# Editing an antibody Fv against glutaredoxin

Target, glutaredoxin from Bacilli: MENNILYYSDVCPDTKSFLNELNRLEVRFKSVNITESISNLKEFLAVRDNEAVFNDKKETNQVGIPVLVTEDKEYLFDGEQLRNKFDN

Starting Fv, with heavy (HC) and light (LC) chains each numbered sequentially: VH: QVHLQQSGAELLRPGTSVKMSCKASGYTSTIKALGWTKQRPGHGLEWIGDIHTNSGITNYNEKFKGKATLTADKSSSTAYMQFSSLTSEDSAIYYCARLPFPYSDENAKSYWGQGTSVTVSS VL: DIILTQDELSNPVTSGESVSISCRSSKSLLLPGVGNMLNWFLQRPGQSPQLLIYLASKRYSGVSDRFSGSGSGTDFTLEISRVKAEDVGVYYCQQDLETSITFGGGTKLEIK

The predicted pose of the binder on its target:
Amino acid sequence: MENNILYYSDVCPDTKSFLNELNRLEVRFKSVNITESISNLKEFLAVRDNEAVFNDKKETNQVGIPVLVTEDKEYLFDGEQLRNKFDN
Amino acid sequence: QVHLQQSGAELLRPGTSVKMSCKASGYTSTIKALGWTKQRPGHGLEWIGDIHTNSGITNYNEKFKGKATLTADKSSSTAYMQFSSLTSEDSAIYYCARLPFPYSDENAKSYWGQGTSVTVSS
Amino acid sequence: DIILTQDELSNPVTSGESVSISCRSSKSLLLPGVGNMLNWFLQRPGQSPQLLIYLASKRYSGVSDRFSGSGSGTDFTLEISRVKAEDVGVYYCQQDLETSITFGGGTKLEIK
Repeated sequence: MENNILYYSDVCPDTKSFLNELNRLEVRFKSVNITESISNLKEFLAVRDNEAVFNDKKETNQVGIPVLVTEDKEYLFDGEQLRNKFDN
Repeated sequence: QVHLQQSGAELLRPGTSVKMSCKASGYTSTIKALGWTKQRPGHGLEWIGDIHTNSGITNYNEKFKGKATLTADKSSSTAYMQFSSLTSEDSAIYYCARLPFPYSDENAKSYWGQGTSVTVSS
Repeated sequence: DIILTQDELSNPVTSGESVSISCRSSKSLLLPGVGNMLNWFLQRPGQSPQLLIYLASKRYSGVSDRFSGSGSGTDFTLEISRVKAEDVGVYYCQQDLETSITFGGGTKLEIK
């Protein structure tokens, strides 16, 4: 299994609160800033375009970040989902 | 304050396994993440892996995958590391530690156990 | 994995002098919006490591202002002013940009 991966952008308004919650929960991750390079964007799009969990994001014209992809392949988009996974 | 208390020294034969423990106590009622490092005499620090005690999610240094197994018991605030197929190269001091999560000052804290000495000899 | 390289100090340091310890990373440690994900530790003889600096430049609580960290991206420096006997030990840089945490090889500080 891969380690946890955070797909994010520093220009996304939800990024700071998401990072703060990850830090509070003591979750380690590899970070991928999708607006830093085309390579990072392509890595994210390979996930976004092939996983059904992103369908609502695509239908509503959302990028789908920040998102934590856990090593056991859960997709966590907000603080409540993070807490459900790591704070139990 | 937080205290990490590790299990006692081990003298072991090659080809056997060992399981060492790290118990957290004090101010923090739950340690969420604990990691392990290896330090051979005259060598630096080498990260082995860590475990998120609430979720059971582990992260391993590739060098130690299959060699180390990290587990935790949340109810006793205790983390465990098991090493298999011991060789003389495994003779070292093993530290459990909470490494900093420095996105905020309150999580930038670091706590280290006293170390567990492991000696592997025939 | 991110490789952290620390140079050796060529000679023991005279008490009261200043010393610089370098750490070079194989990959930028800057996490945009957060900072440089590099920490500095001191391990005194016979002791567990202790945190000195986090986010490359922030002093951990209780650490003397004789210690200062600087640098960005791939090149980082720990400065120790007015070196004292209590500063003897091995200094490690450590990155936490990725889940595969790595330490530098360590830089031994000795006083003559």

All structures and effects described here are computed predictions, not measurements.

## Variant 1

HC K32Q with A33Y: good idea or bad idea for binding?

Result: Bad idea; predicted binding drops sharply. In CDR-H1, K32 rested against target L25 and E26, and the A33 backbone hydrogen-bonded to E26. The variant has no reliable pose, and either edit could be responsible.

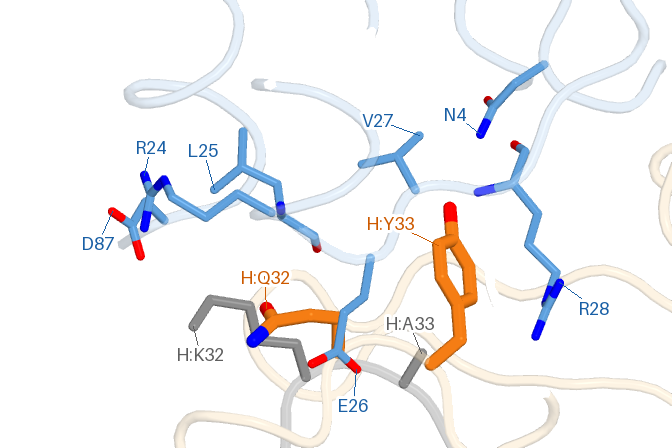
HC K32Q and A33Y overlaid on the earlier pose near target R24, L25 and E26, with old side chains gray, new ones orange and target residues blue. Each close-up shows one of several predicted models, with close polar atoms joined by dashes; a bond that most other predictions lack is treated as absent in the text.

## Variant 2

Would HC S55F and I57L with LC V34I be preferred over the running best?

Result: No, the running best is predicted to bind far better. CDR-H2 residues S55 and I57 lay against target F86, while LC V34 only grazed target L19. No dependable pose emerges; phenylalanine may crowd the serine's space.

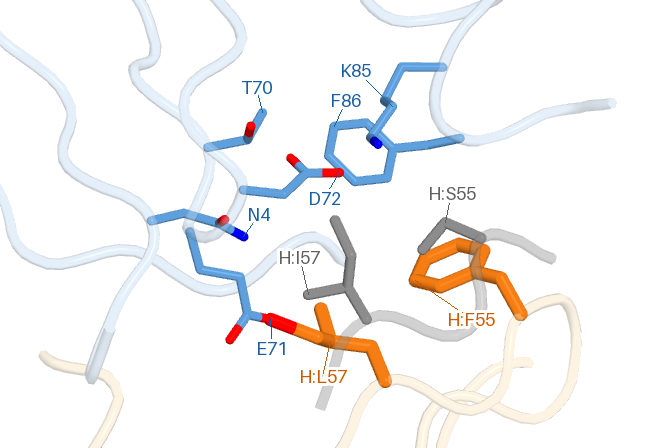
HC S55F and I57L near target E71 and F86.

## Variant 3

How is the thermodynamic favourability of binding affected by HC R98K?

Result: It is predicted to stay about the same, so the edit is not kept. Lysine preserves this CDR-H3 salt bridge to target E26, suggesting that either positive side chain serves.

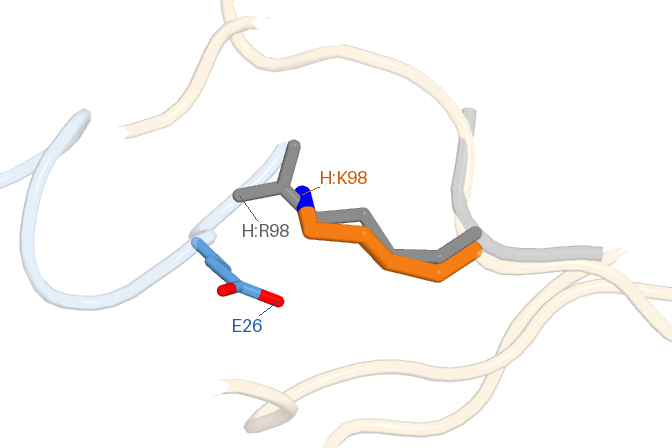
HC R98K beside target E26.

## Variant 4

Which direction does binding move with HC R98P and L99A?

Result: Steeply downward in the prediction, with no trustworthy pose. R98 paired with target E26, and the L99 backbone bonded to target R28. Proline removes the charge and may also distort CDR-H3.

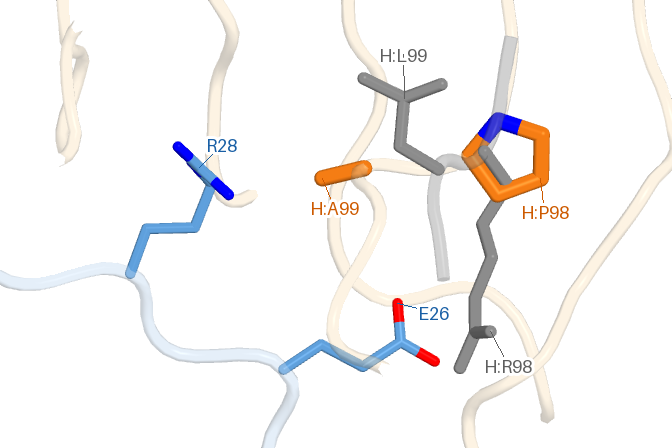
HC R98P and L99A near target E26 and R28.

## Variant 5

Should HC S55D with S104G be considered a gain-of-binding variant?

Result: No, it loses much of its predicted binding, and its placement is uncertain. Aspartate brings charge to where S55 met hydrophobic target F86. Glycine could also loosen CDR-H3, where S104 brushed target N23.

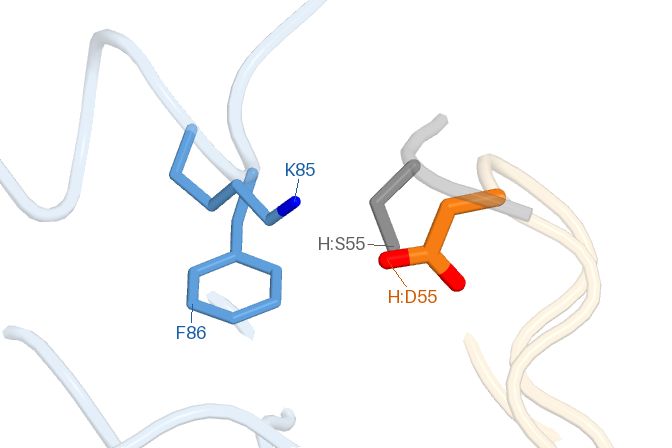
HC S55D near target K85 and F86.

## Variant 6

Is HC I57L with P100D a good idea for binding?

Result: No, predicted affinity falls steeply, leaving no credible pose. I57 contacted target E71 and F86. P100 hardly reached target R28, but its ring may hold CDR-H3 in shape.

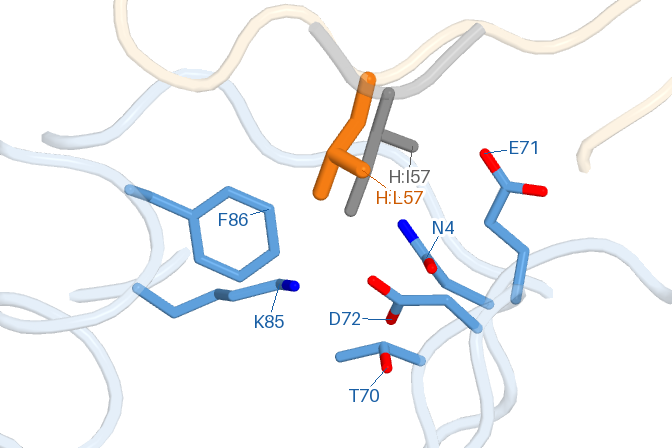
HC I57L overlaid on the earlier pose near target E71 and F86.

## Variant 7

Would LC L31F with P32V be preferred for engaging the target?

Result: Yes, it is predicted to bind better and becomes the running best. In CDR-L1, L31 leaned on target Y8; the broader phenylalanine also reaches target L19, F29 and S31. V32 keeps the contact with target D10 and adds a backbone hydrogen bond to Y8, possibly because valine has the amide hydrogen that proline lacks. Either edit may contribute.

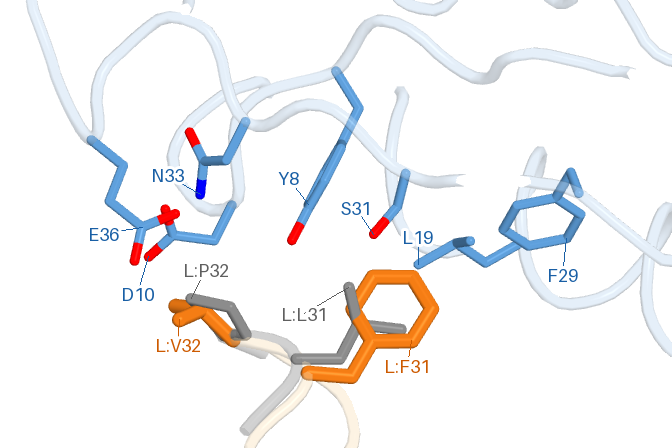
LC L31F and P32V near target Y8, D10, L19 and F29.

## Variant 8

What does LC F31A do to the favourability of binding?

Result: Predicted favourability goes down. Alanine only skims target Y8 and loses target L19, F29 and S31. This lone edit suggests that the largely hydrophobic patch needs a large side chain to cover it.

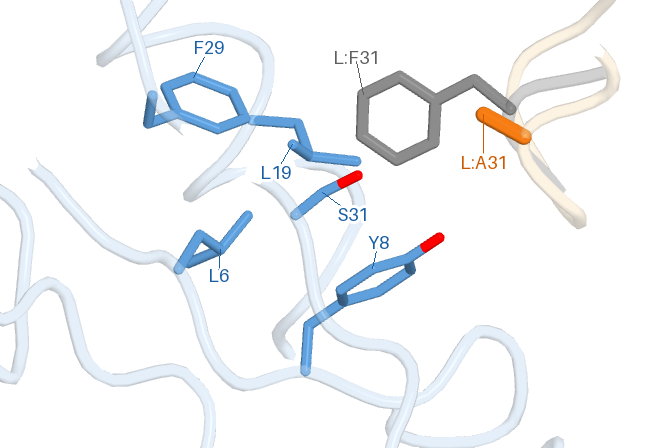
LC F31A near target Y8, L19, F29 and S31.

## Variant 9

Which way does binding move with HC I31V, K32L and P102D?

Result: Far downward, by prediction, and the pose is unresolved. I31 and P102 were marginal contacts of target E26 and N23, respectively. In the running best, K32 forms a salt bridge with target D87, which leucine cannot make, though that is only one possible cause.

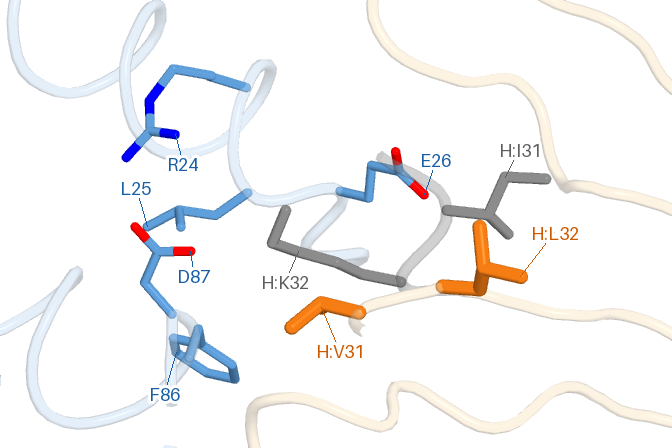
HC I31V and K32L overlaid on the earlier pose near target E26 and D87.

## Variant 10

Do HC I57L, LC G33Y and LC I101L make a gain-of-binding variant?

Result: No, predicted binding is about level, and the running best stays. HC L57 adds contact with target T70 and D72, and LC L101 still meets target R28. LC Y33 hydrogen-bonds to the backbone of target D10 and C12, where glycine offered little. However, HC Y103 and LC F31 lose target F29, perhaps offsetting the gains.

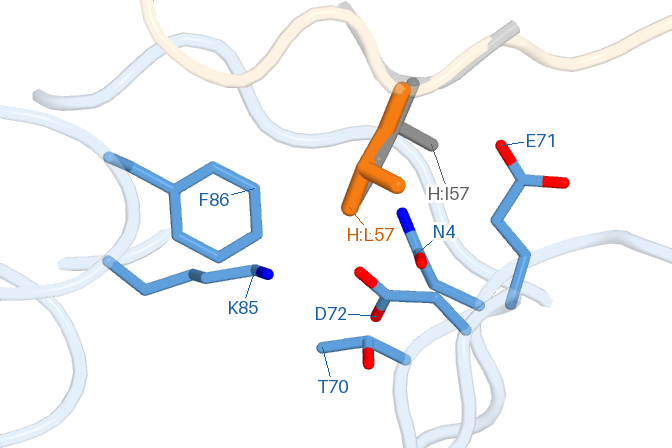
HC I57L near target T70, E71, D72 and F86.

## Variant 11

HC I57E: good idea or bad idea?

Result: Good idea; predicted affinity rises, and this becomes the running best. Glutamate keeps the contacts with target E71 and F86 and adds a hydrogen bond to target N4. That bond seems to outweigh both the nearby negative charge of E71 and LC F31's lost contact with target L19.

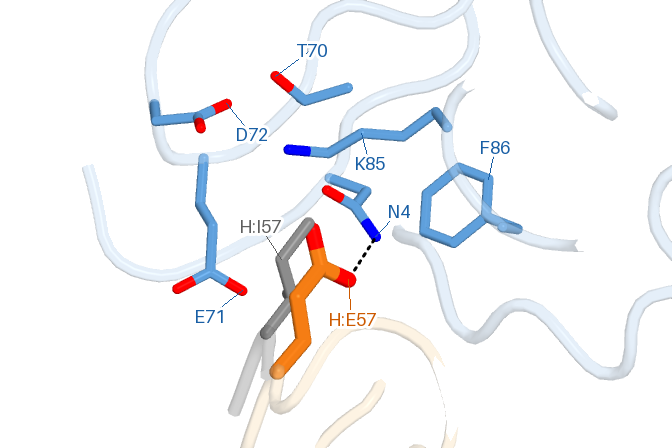
HC I57E near target N4, E71 and F86.

## Variant 12

Would HC S55N and S104A with LC F31D be preferred over the running best?

Result: No, it is predicted to bind far worse and cannot be placed reliably. Aspartate replaces the ring covering target Y8 and F29, alanine removes a hydroxyl that bonded to target N23, and asparagine alters the contact with target F86. Losing the ring plausibly contributes, as in variant 8.

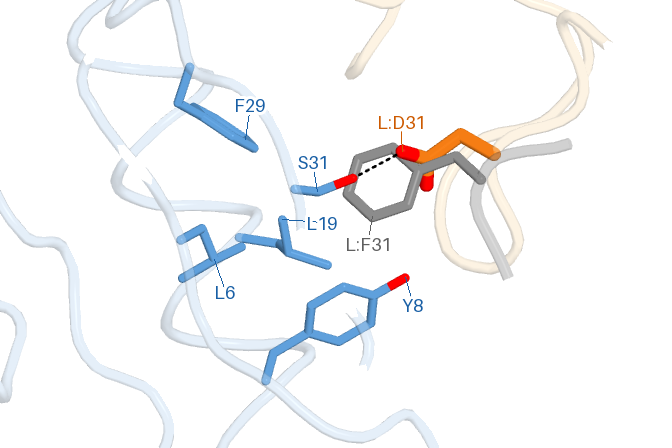
LC F31D near target Y8, F29 and S31.

## Variant 13

How do HC T30L and R98L affect the favourability of binding?

Result: Computed favourability falls greatly, and no convincing pose remains. T30 was at the fringe of target E26, whereas R98 formed a salt bridge with it. Since lysine was tolerated at 98, lost charge is a likely factor.

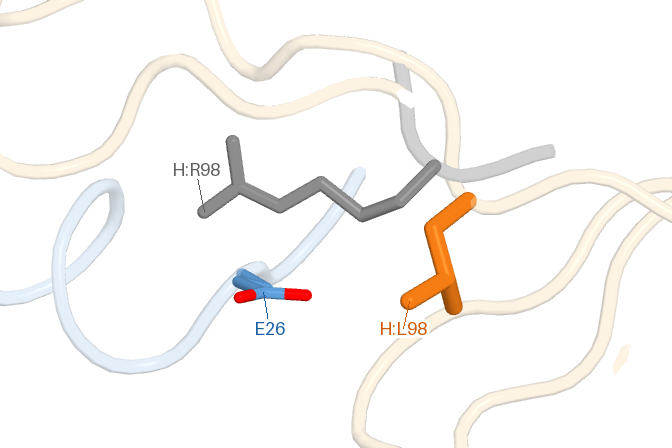
HC R98L beside target E26.

## Variant 14

Where does binding go with HC F101K, HC S104Q and LC V32K?

Result: Downward, the prediction says. HC K101 keeps its backbone bond to target N23 but trades the ring's packing on target E26 and R28 for a probably repulsive charge near R28. HC Q104 gives up hydrogen bonds to N23 and touches target N20. LC K32 retains valine's contacts.

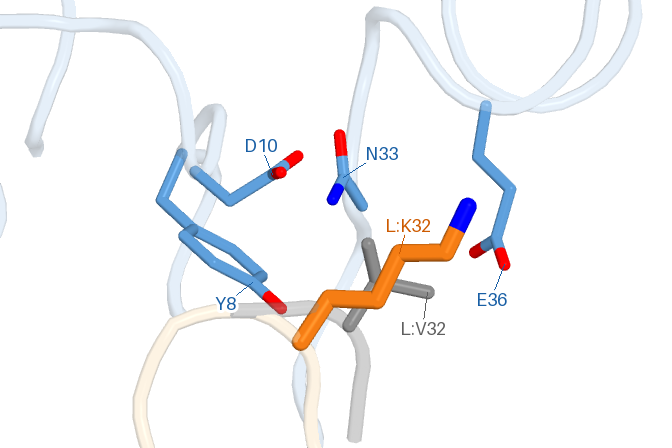
LC V32K near target Y8 and D10.

## Variant 15

Should HC E57M with LC G33A and E98P count as a gain of binding?

Result: No, the predicted loss is large. Methionine still meets target E71 and F86 but drops the bond to target N4. LC A33 makes little contact, while LC P98 gains a backbone bond to target F29. Elsewhere, hydrogen bonds to target N3, Y8 and N23 disappear, suggesting a wider disturbance.

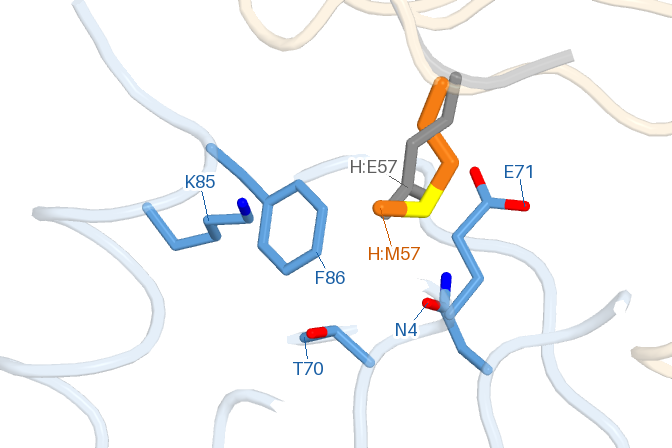
HC E57M near target N4, E71 and F86.

## Variant 16

Are HC A33P, S55W and Y103H a good idea for binding?

Result: No, predicted binding plunges and the pose becomes uncertain. Proline lacks the amide hydrogen that A33 may have offered target E26, and tryptophan could crowd target F86. Histidine shrinks the ring lying against target N23 and F29. Their effects cannot be separated.

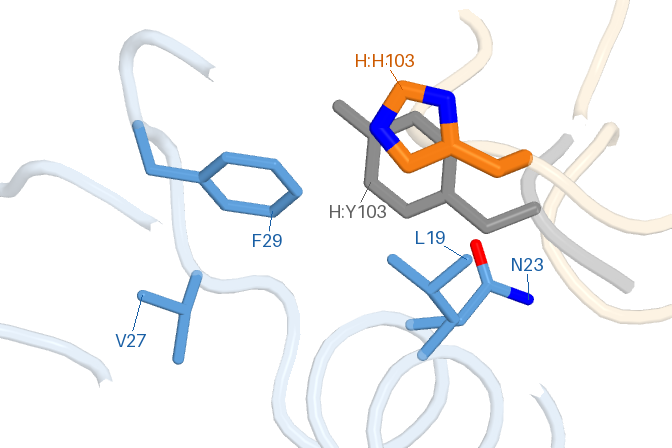
HC Y103H overlaid on the earlier pose near target N23 and F29.

## Variant 17

Would HC D50E and A108L with LC T99V be preferred over the running best?

Result: Yes, it is predicted to bind better, and all three edits are kept. In CDR-H2, the longer E50 retains the salt bridge to target R28 and now also lies along it. In CDR-L3, V99 loses a hydrogen bond to target N3 but stays against N3, R28 and F29. HC 108 makes no stable target contact before or after. HC P100 gains a backbone bond to R28, though no single edit can be credited.

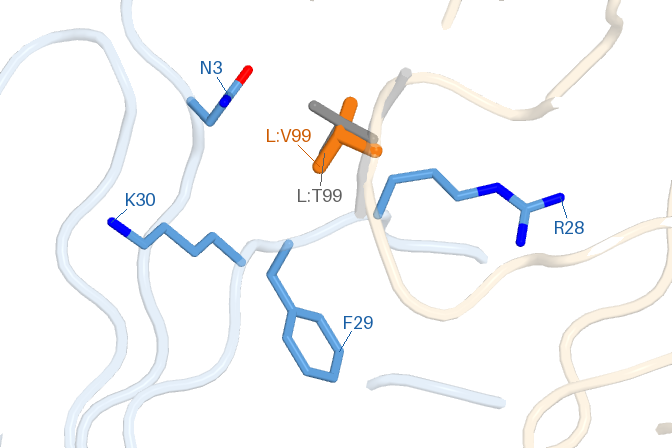
LC T99V near target N3, R28 and F29.

## What this target wants

Variant 17 is the overall best, with a confidently modelled interface and far better predicted binding than the start. It carries HC D50E, I57E and A108L, and LC L31F, P32V and T99V.

Final sequence: VH: QVHLQQSGAELLRPGTSVKMSCKASGYTSTIKALGWTKQRPGHGLEWIGEIHTNSGETNYNEKFKGKATLTADKSSSTAYMQFSSLTSEDSAIYYCARLPFPYSDENLKSYWGQGTSVTVSS VL: DIILTQDELSNPVTSGESVSISCRSSKSLLFVGVGNMLNWFLQRPGQSPQLLIYLASKRYSGVSDRFSGSGSGTDFTLEISRVKAEDVGVYYCQQDLEVSITFGGGTKLEIK

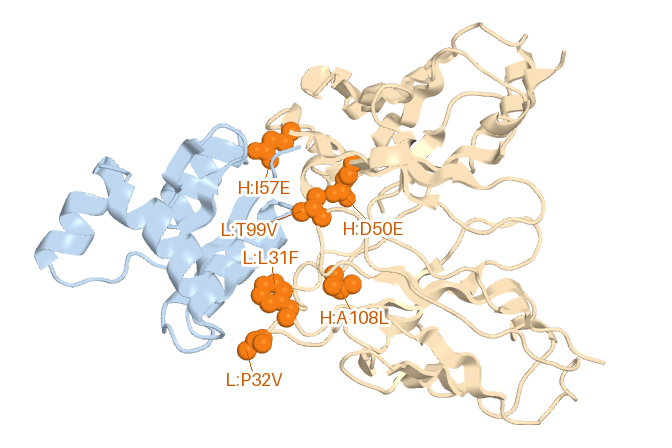
The final complex, with the target pale blue, the binder pale orange and changed side chains as orange spheres.

The predictions favor complementary charges around target E26 and R28: arginine or lysine at HC 98, and an acid at HC 50. They favor glutamate at HC 57, reaching target N4, and phenylalanine at LC 31, covering target Y8 and F29.

With less certainty, since these were edited only in combination, they favor keeping HC K32 and A33 beside target E26, a small serine at HC 55 against target F86, and aromatic HC F101 and Y103 along target N23 to F29. Valine fits at LC 32 and 99.

They disfavor shrinking LC 31 and, more tentatively, neutralizing HC 98, placing positive charge beside target R28, or replacing the CDR-H3 prolines with aspartate.